# Designing a minibinder for a YlxR family protein

The target is a YlxR family protein from Propionibacteriaceae: MSKGRAKLVPVNRPERTCIGCRGREQKSELLRLVRKSAVIVVDLKQSGPGRGAYLHRSPDCLDLAIRRRAVGRALKCPPVDGGQVASVVMPLLEARAVSQISDAAT

The starting design is a minibinder: MKIKRVGNYKIAQVGDKYILNPLGKPTKAIIIKVEEKKDGKYDVTIQELTFDLKKGFPIIKENNKPKLILETKSKKEAEKKQEEVKEEKLKEQ

Predicted structure:
């Protein structure tokens, strides 16, 4: 019986912390934000050089990251404009209704 | 944050800013902002950004400086102007 060995090699699915909600997620499921030329952009291929900040593909996590000024802190750079960050992330977010069932569901 | 579709735009409010993305044009964004200055006045500005998506990076293609629309001592007047500018943009075809 092989046991205990699995916890020694969990390296094929790297995880990162979302800078919005602070939750852990597989790196491939997150948006990678990087700084280029004094602005924040999304590294869609996750292959660019330098420090990255990771974010769930969620309007809530984007909002948290901006309100908490987490992008600049994670990138170790001067404060970034939250509107500029939103402008590059919003086009990539799906407009699915994440929750619509209010009290009307009785 | 709520991302809403209004007319030809996806729109969200982020703090003191409205962010508008034209539908079907993922390389453009419009930011309408109210900013409080150190002297207690408020600036209402608009900034249009255009991105280049080559190589999977949205890289800012132009140096689009914010344009000043209004400077005022009244936060209420600034917020009203911000809303008016937002509505003007939403009506554009």
């Amino acid at each position: 019986m092989s046991k205990g060995r699995a916890k020694l090699v969990p390296v094929n699915r790297p995880e990162r912390t979302c800078i919005g909600c602070r939750g852990r997620e597989q790196k491939s499921e997150l948006l990678r934000l990087v700084r280029k030329s004094a602005v924040i952009v999304v590294d869609l291929k996750q292959s660019g050089p330098g420090r990255g900040a990771y974010l769930h593909r969620s309007p809530d996590c984007l909002d948290l990251a901006i309100r908490r000024r987490a992008v600049g802190r994670a990138l170790k750079c001067p404060p970034v404009d939250g509107g500029q960050v939103a402008s590059v992330v919003m086009p990539l977010l799906e407009a699915r209704a994440v929750s619509q069932i209010s009290d009307a569901a009785t | 944050m709520k991302i809403k579709r209004v007319g030809n735009y996806k729109i969200a409010q982020v703090g003191d800013k409205y962010i508008l993305n034209p539908l079907g044009k993922p390389t453009k964004a419009i930011i309408i902002k109210v900013e409080e200055k150190k002297d207690g006045k408020y600036d209402v500005t608009i900034q249009e950004l255009t991105f280049d998506l080559k190589k999977g990076f949205p890289i800012i293609k132009e140096n689009n400086k914010p344009k000043l629309i209004l400077e005022t001592k009244s936060k209420k007047e600034a917020e009203k102007k911000q809303e008016e500018v937002k509505e003007e943009k939403l009506k554009e075809q």

Every structure and binding effect described here is a computer prediction, not a measurement.

Trial 1. The binder's K17 rests against target G83. What follows from changing K to Q at position 17? Prediction: computed binding goes up, and the edited binder becomes the working design. Q17 only grazes target D81, G82 and G83. A shorter, neutral side chain may sit more easily at the start of this target helix, though such light contacts do not settle the reason.

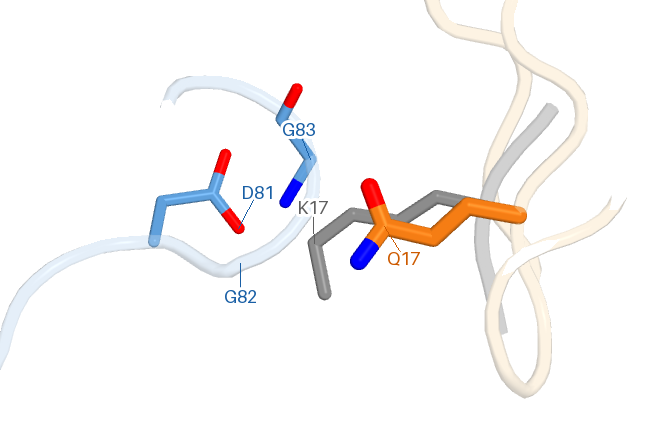
K to Q at position 17 near target D81, G82 and G83, with the old side chain gray, the new one orange and target residues blue. These views use one predicted model apiece and draw its polar contacts as dashes; the text counts only contacts that most of the models share.

Trial 2. The binder's V6 has no lasting target contact, while its N21 lies against target M90 and P91. What happens with V to L at position 6 and N to Q at position 21? Prediction: the modelled interaction gets stronger, and both edits are kept. L6 stays off the interface, while Q21 touches target P91 and hydrogen-bonds to the backbone of target S87. The binder also shifts, bringing its L49 onto target Q84. Glutamine's extra reach plausibly allows the new bond, but neither edit is tested alone.

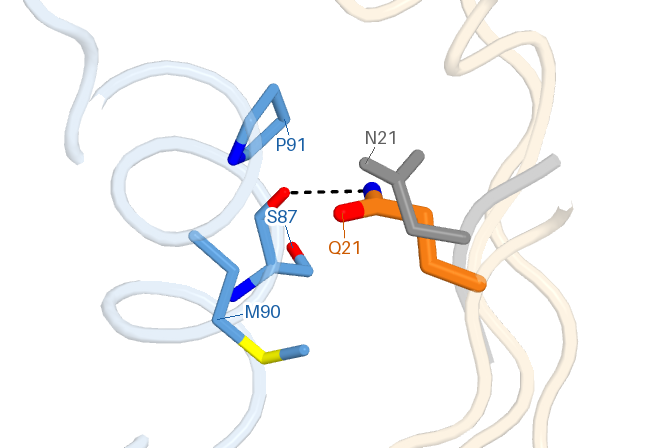
N to Q at position 21, with target S87, M90 and P91.

Trial 3. The binder's K4 and E62 make no regular target contact, and its P58 just brushes target V88 and P91. How does it fare with K to F at position 4, P to A at position 58 and E to P at position 62? Prediction: it scores above the working design and replaces it. The binder moves again, and A58 nestles against target V42, forming a backbone-to-backbone hydrogen bond with it. F4 makes no stable contact, and P62 skims target Q84. Unlike proline, alanine has a backbone NH to offer the target's strand, which may help, although the gain belongs to the edits as a group.

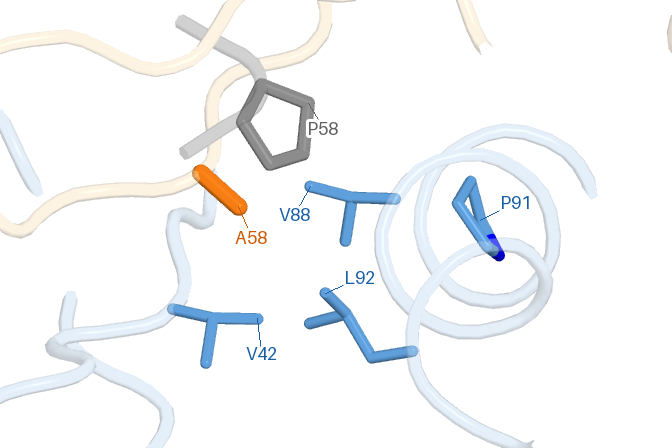
P to A at position 58, with target V42, V88, P91 and L92.

Trial 4. The binder's I60 sits against Q84, S87 and V88 on a target helix, and its N63 holds no target contact. What comes of I to L at position 60 with N to K at position 63? Prediction: computed binding goes down sharply, and the pair is dropped. The complex cannot be modelled reliably, so there are no contacts to explain the loss or assign it to either edit.

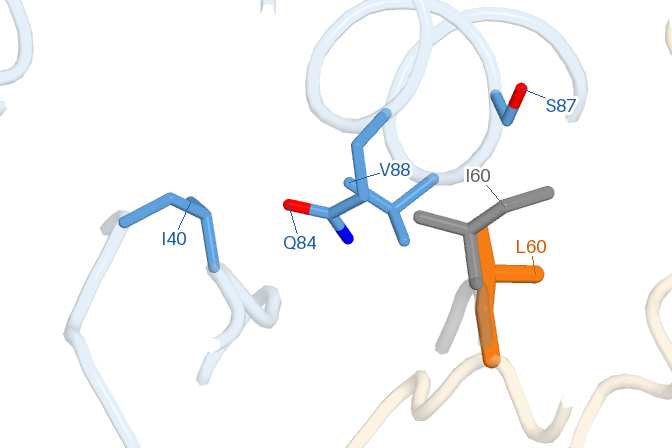
I to L at position 60, with target I40, Q84, S87 and V88.

Trial 5. The binder's I3, in a loop, touches target P59. What does I to L at position 3 do? Prediction: the variant scores below the working design and is set aside. L3 reaches target P59, M90 and L93, while the binder's I31 leaves target G83. The contacts give no clear explanation, but touching more residues does not guarantee a better prediction.

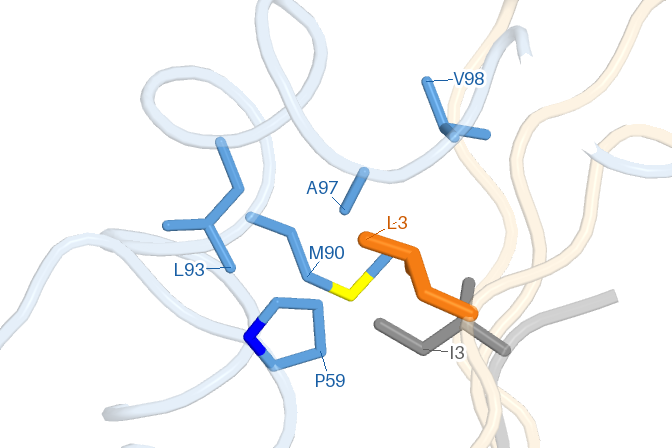
I to L at position 3, with target P59, M90, L93, A97 and V98.

Trial 6. With the binder's I60 on target Q84, S87 and V88, what is the effect of I to L at position 60 alone? Prediction: the modelled interaction gets much weaker, so isoleucine stays. L60 keeps target S87 and V88 but loses Q84, and the binder's A58 no longer packs against target V42. Leucine is the same size as isoleucine but branches farther from the backbone, so shape probably matters here.

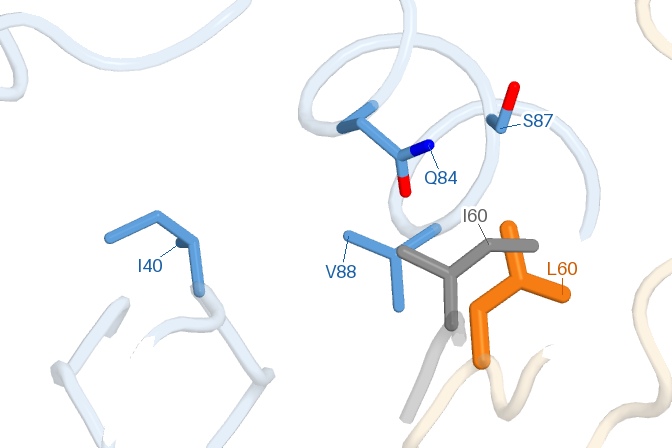
I to L at position 60, with target I40, Q84, S87 and V88.

Trial 7. The binder's F57 lies across target K36, V41 and D43. How does the complex respond to F to E at position 57? Prediction: the edit is predicted to destabilize it greatly and is not kept. E57 forms a salt bridge with target K36 and still touches V41, but loses D43. Salt bridges from the binder's K10 to target E94 and from its K33 to target D81 also disappear. The new charge pair may not make up for those losses and the missing ring in this design.

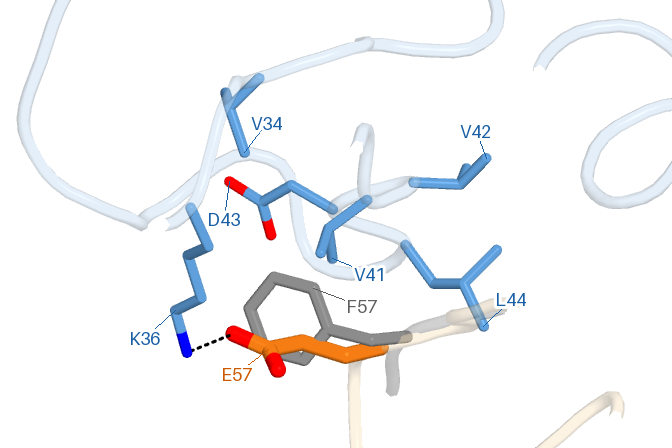
F to E at position 57, with target V34, K36, V41, V42, D43 and L44.

Trial 8. Q82, in the binder's helix, has no persistent contact with the target. What results from Q to L at position 82? Prediction: computed binding goes up, giving a new working design. L82 is also away from the interface, yet the binder's M1, I19 and I31 gain contacts with target P59, A86 and Q84, respectively, while its K10 loses the bridge to target E94. Any benefit is presumably indirect, perhaps through leucine steadying the binder's fold.

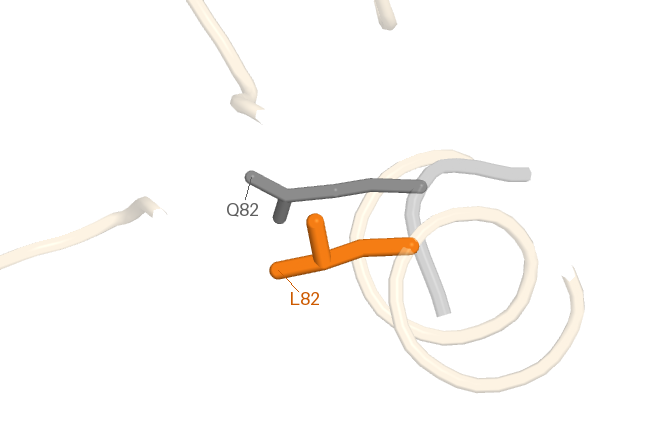
Q to L at position 82, with no target residue close enough to be drawn.

Trial 9. The binder's M1 touches target P59, L62 and D63, and its backbone hydrogen-bonds to target D60. Its I3 meets target P59 and M90, and its A58 pairs with target V42. What happens with M to F at position 1, I to K at position 3 and A to G at position 58? Prediction: the variant scores far below the working design and is discarded. No trustworthy arrangement of the complex emerges. A bulky ring, a charge on a nonpolar patch and a more flexible strand could each contribute.

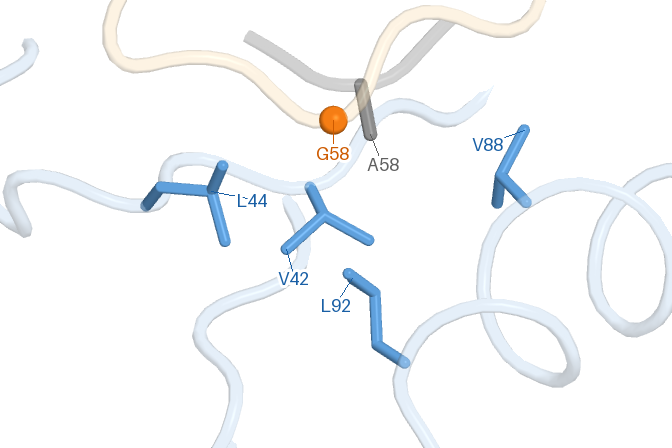
A to G at position 58, with target V42, L44, V88 and L92.

Trial 10. The binder's F57 still covers target K36, V41 and D43. What does F to E at position 57 do now that the binder carries L82? Prediction: computed binding is about unchanged, and the working design stands. E57 again bridges to target K36 and touches V41, while the binder's A58 loses its packing against target V42. The contacts do not account for the contrast with trial 7, so the ring's importance is uncertain and may depend on the rest of the design.

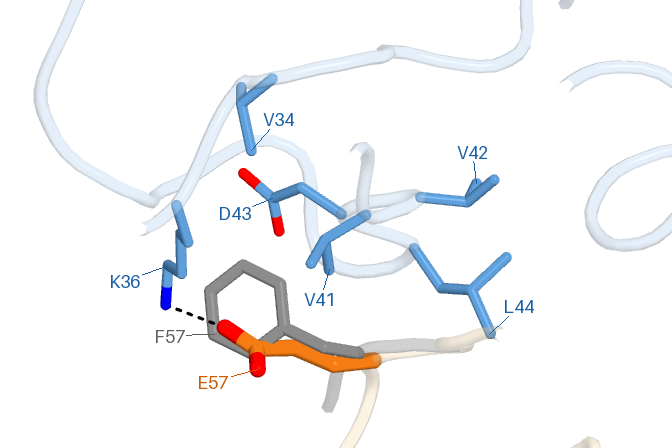
F to E at position 57, with target V34, K36, V41, V42, D43 and L44.

Trial 11. The binder's I3 rests on target P59 and M90, while its Q13 has no regular target partner. What follows from I to L at position 3 with Q to H at position 13? Prediction: the variant scores about level with the working design, and neither edit is adopted. L3 keeps target P59 and trades M90 for I101, and H13 stays off the interface. Exchanging one nonpolar contact for another may cost little.

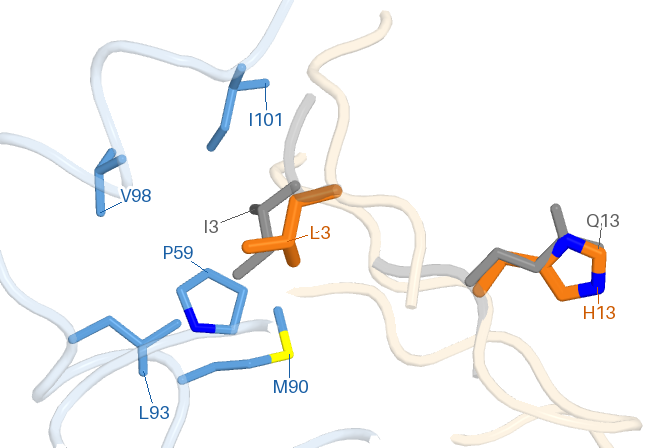
I to L at position 3 and Q to H at position 13, with target P59, M90, L93, V98 and I101.

Trial 12. The binder's I3 contacts target P59 and M90, and its I60 contacts target Q84, S87 and V88. How does I to L at both positions 3 and 60 fare? Prediction: the modelled interaction gets weaker, and both isoleucines remain. L3 keeps the same partners, but L60 holds only target S87. The binder shifts, taking its A12 off target M90 and its V14 off target I66. Given trial 6, position 60 is the likelier cause.

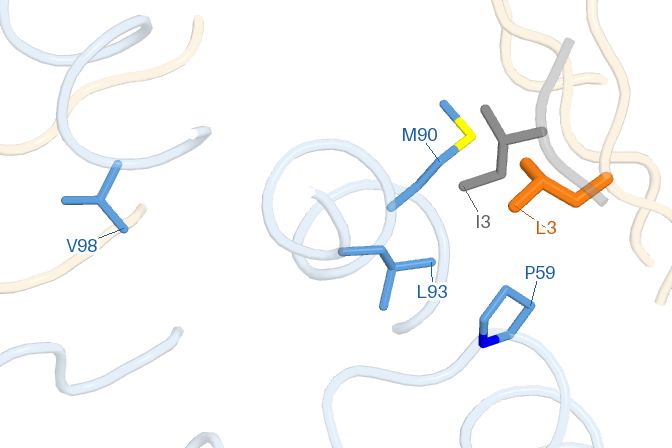
I to L at position 3, with target P59, M90, L93 and V98.

Trial 13. Starting from the same contacts of the binder's I60 with target Q84, S87 and V88, what does I to L at position 60 do by itself in this working design? Prediction: computed binding goes down steeply, and the edit is rejected. L60 touches only target S87, and the binder's V14 and I31 lose target I66 and G83, respectively. Leucine's poorer fit appears to unsettle other parts of the interface too.

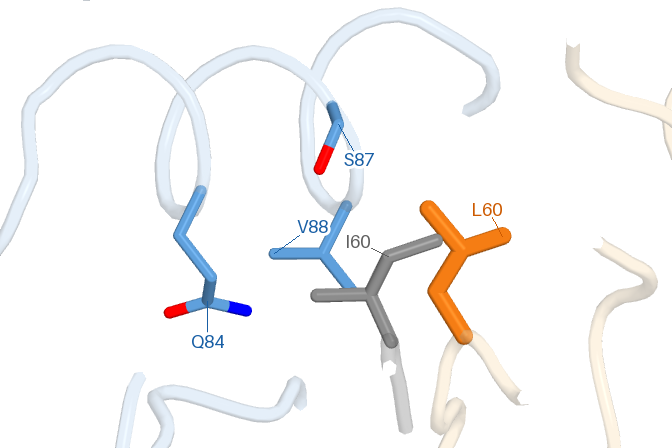
I to L at position 60, with target Q84, S87 and V88.

Trial 14. With the binder's I3 on target P59 and M90, what comes of I to L at position 3 as the only edit? Prediction: the modelled interaction holds roughly steady, so the working design is retained. L3 touches only target P59, and the backbone hydrogen bond from the binder's M1 moves from target D60 to D63. This loop seems able to accommodate leucine, though without benefit, and trial 5 shows it can carry a cost.

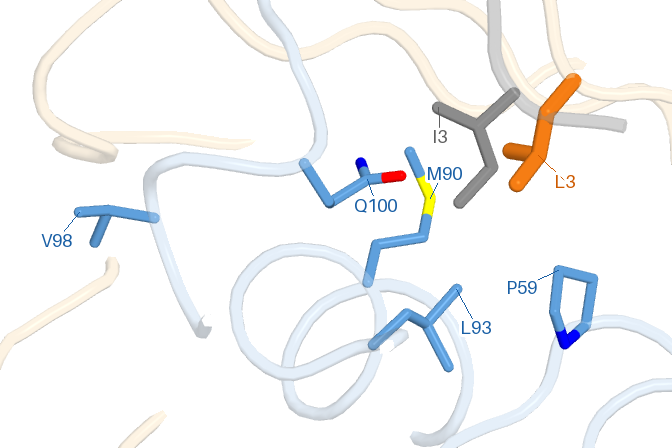
I to L at position 3, with target P59, M90, L93, V98 and Q100.

Trial 15. The binder's K2 has no settled target contact, its K10 lies on target M90, and its F57 spans target K36, V41 and D43. What is the effect of K to R at position 2, K to E at position 10 and F to Y at position 57? Prediction: the set is predicted to destabilize the complex severely and is dropped. R2 grazes target I101, E10 swaps target M90 for a salt bridge with R96, and Y57 keeps the ring's partners. The binder's I31, A58 and I60 lose packing against target Q84, V42 and S87, respectively. The charge reversal may tug the binder out of place, but no edit is isolated.

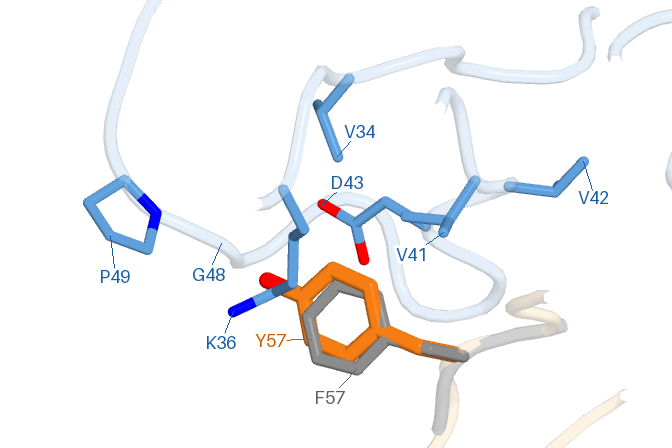
F to Y at position 57, with target V34, K36, V41, V42, D43, G48 and P49.

Trial 16. The binder's A58 pairs with target V42, its I60 meets target Q84, S87 and V88, and its S74 has no lasting target contact. What happens with A to I at position 58, I to E at position 60 and S to D at position 74? Prediction: the variant scores far below the working design and is not carried forward. I58 keeps the backbone bond and adds target L44, V88 and L92, but E60 merely brushes target Q84, and D74 stays off the interface. The binder's Q21 also loses its hydrogen bond to target S87. Glutamate is probably ill suited to covering the nonpolar target V88, though crowding by I58 could also matter.

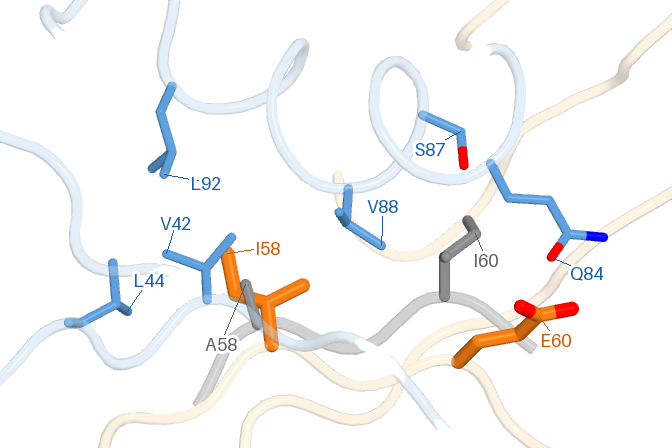
A to I at position 58 and I to E at position 60, with target V42, L44, Q84, S87, V88 and L92.

Trial 17. The binder's I3 touches target P59 and M90, its V14 touches target I66, and its F51 touches target V88 and P91. What results from I to V at position 3, V to E at position 14 and F to M at position 51? Prediction: the modelled interaction gets far weaker, and all these edits are discarded. V3 keeps only target P59, E14 scarcely reaches target I66, and M51 retains both partners. The binder's Q21 again loses its bond to target S87. Smaller nonpolar side chains and a charge beside target I66 may together loosen the fit.

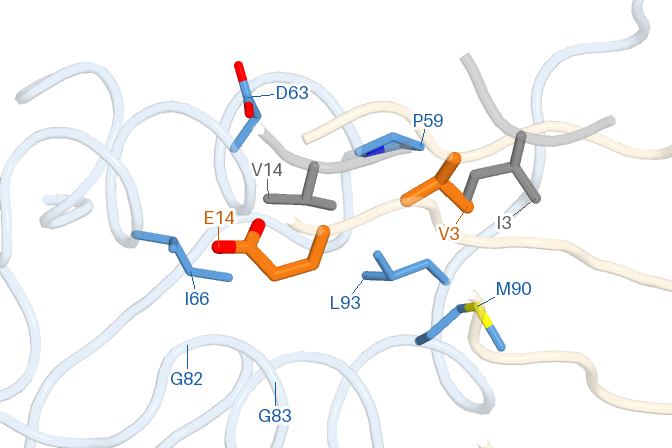
I to V at position 3 and V to E at position 14, with target P59, D63, I66, G82, G83, M90 and L93.

The best design overall comes from trial 8 and carries F4, L6, Q17, Q21, A58, P62 and L82. It scores far above the starting design, with a confidently modelled interface.

Its sequence is: MKIFRLGNYKIAQVGDQYILQPLGKPTKAIIIKVEEKKDGKYDVTIQELTFDLKKGFAIIKPNNKPKLILETKSKKEAEKKLEEVKEEKLKEQ

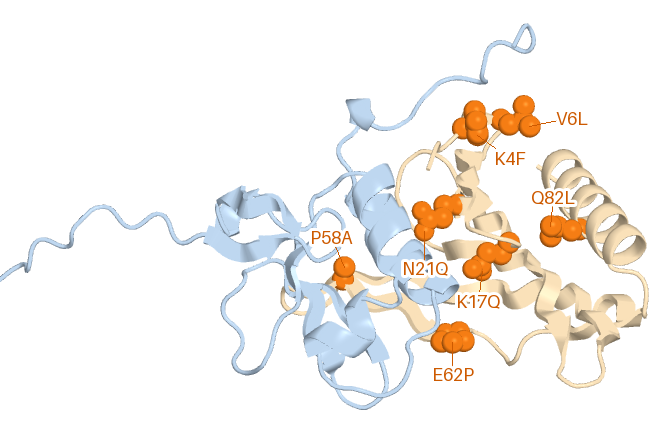
The whole final complex, with the target pale blue, the binder pale orange and side chains that differ from the start as orange spheres.

The predictions favor a binder that covers the target helix from G83 to P91 with mostly nonpolar side chains. The clearest preference is for isoleucine at binder position 60, against target Q84, S87 and V88. The binder's I19, I31, L49 and F51 share this helix, while its I3, K10 and A12 gather around target M90, and its M1 and V14 reach the neighboring target helix. Polar support comes from the binder's Q21, bonded to the backbone of target S87, and its K33, paired with target D81. Glutamine is also favored over lysine at binder position 17.

Along the target's strand, the favored design pairs the backbones of its A58 and G56 with target V42 and L44. Its F57 lies across target K36, V41 and D43, although the need for a ring there is less certain. Away from the interface, leucine at binder position 82 improves computed binding.

The predictions argue most firmly against leucine at binder position 60. They also suggest caution with new charges at binder positions 3, 10, 14 and 60, though these appear only alongside other edits. Extra contacts or a new salt bridge are not enough to raise predicted binding when the existing packing suffers.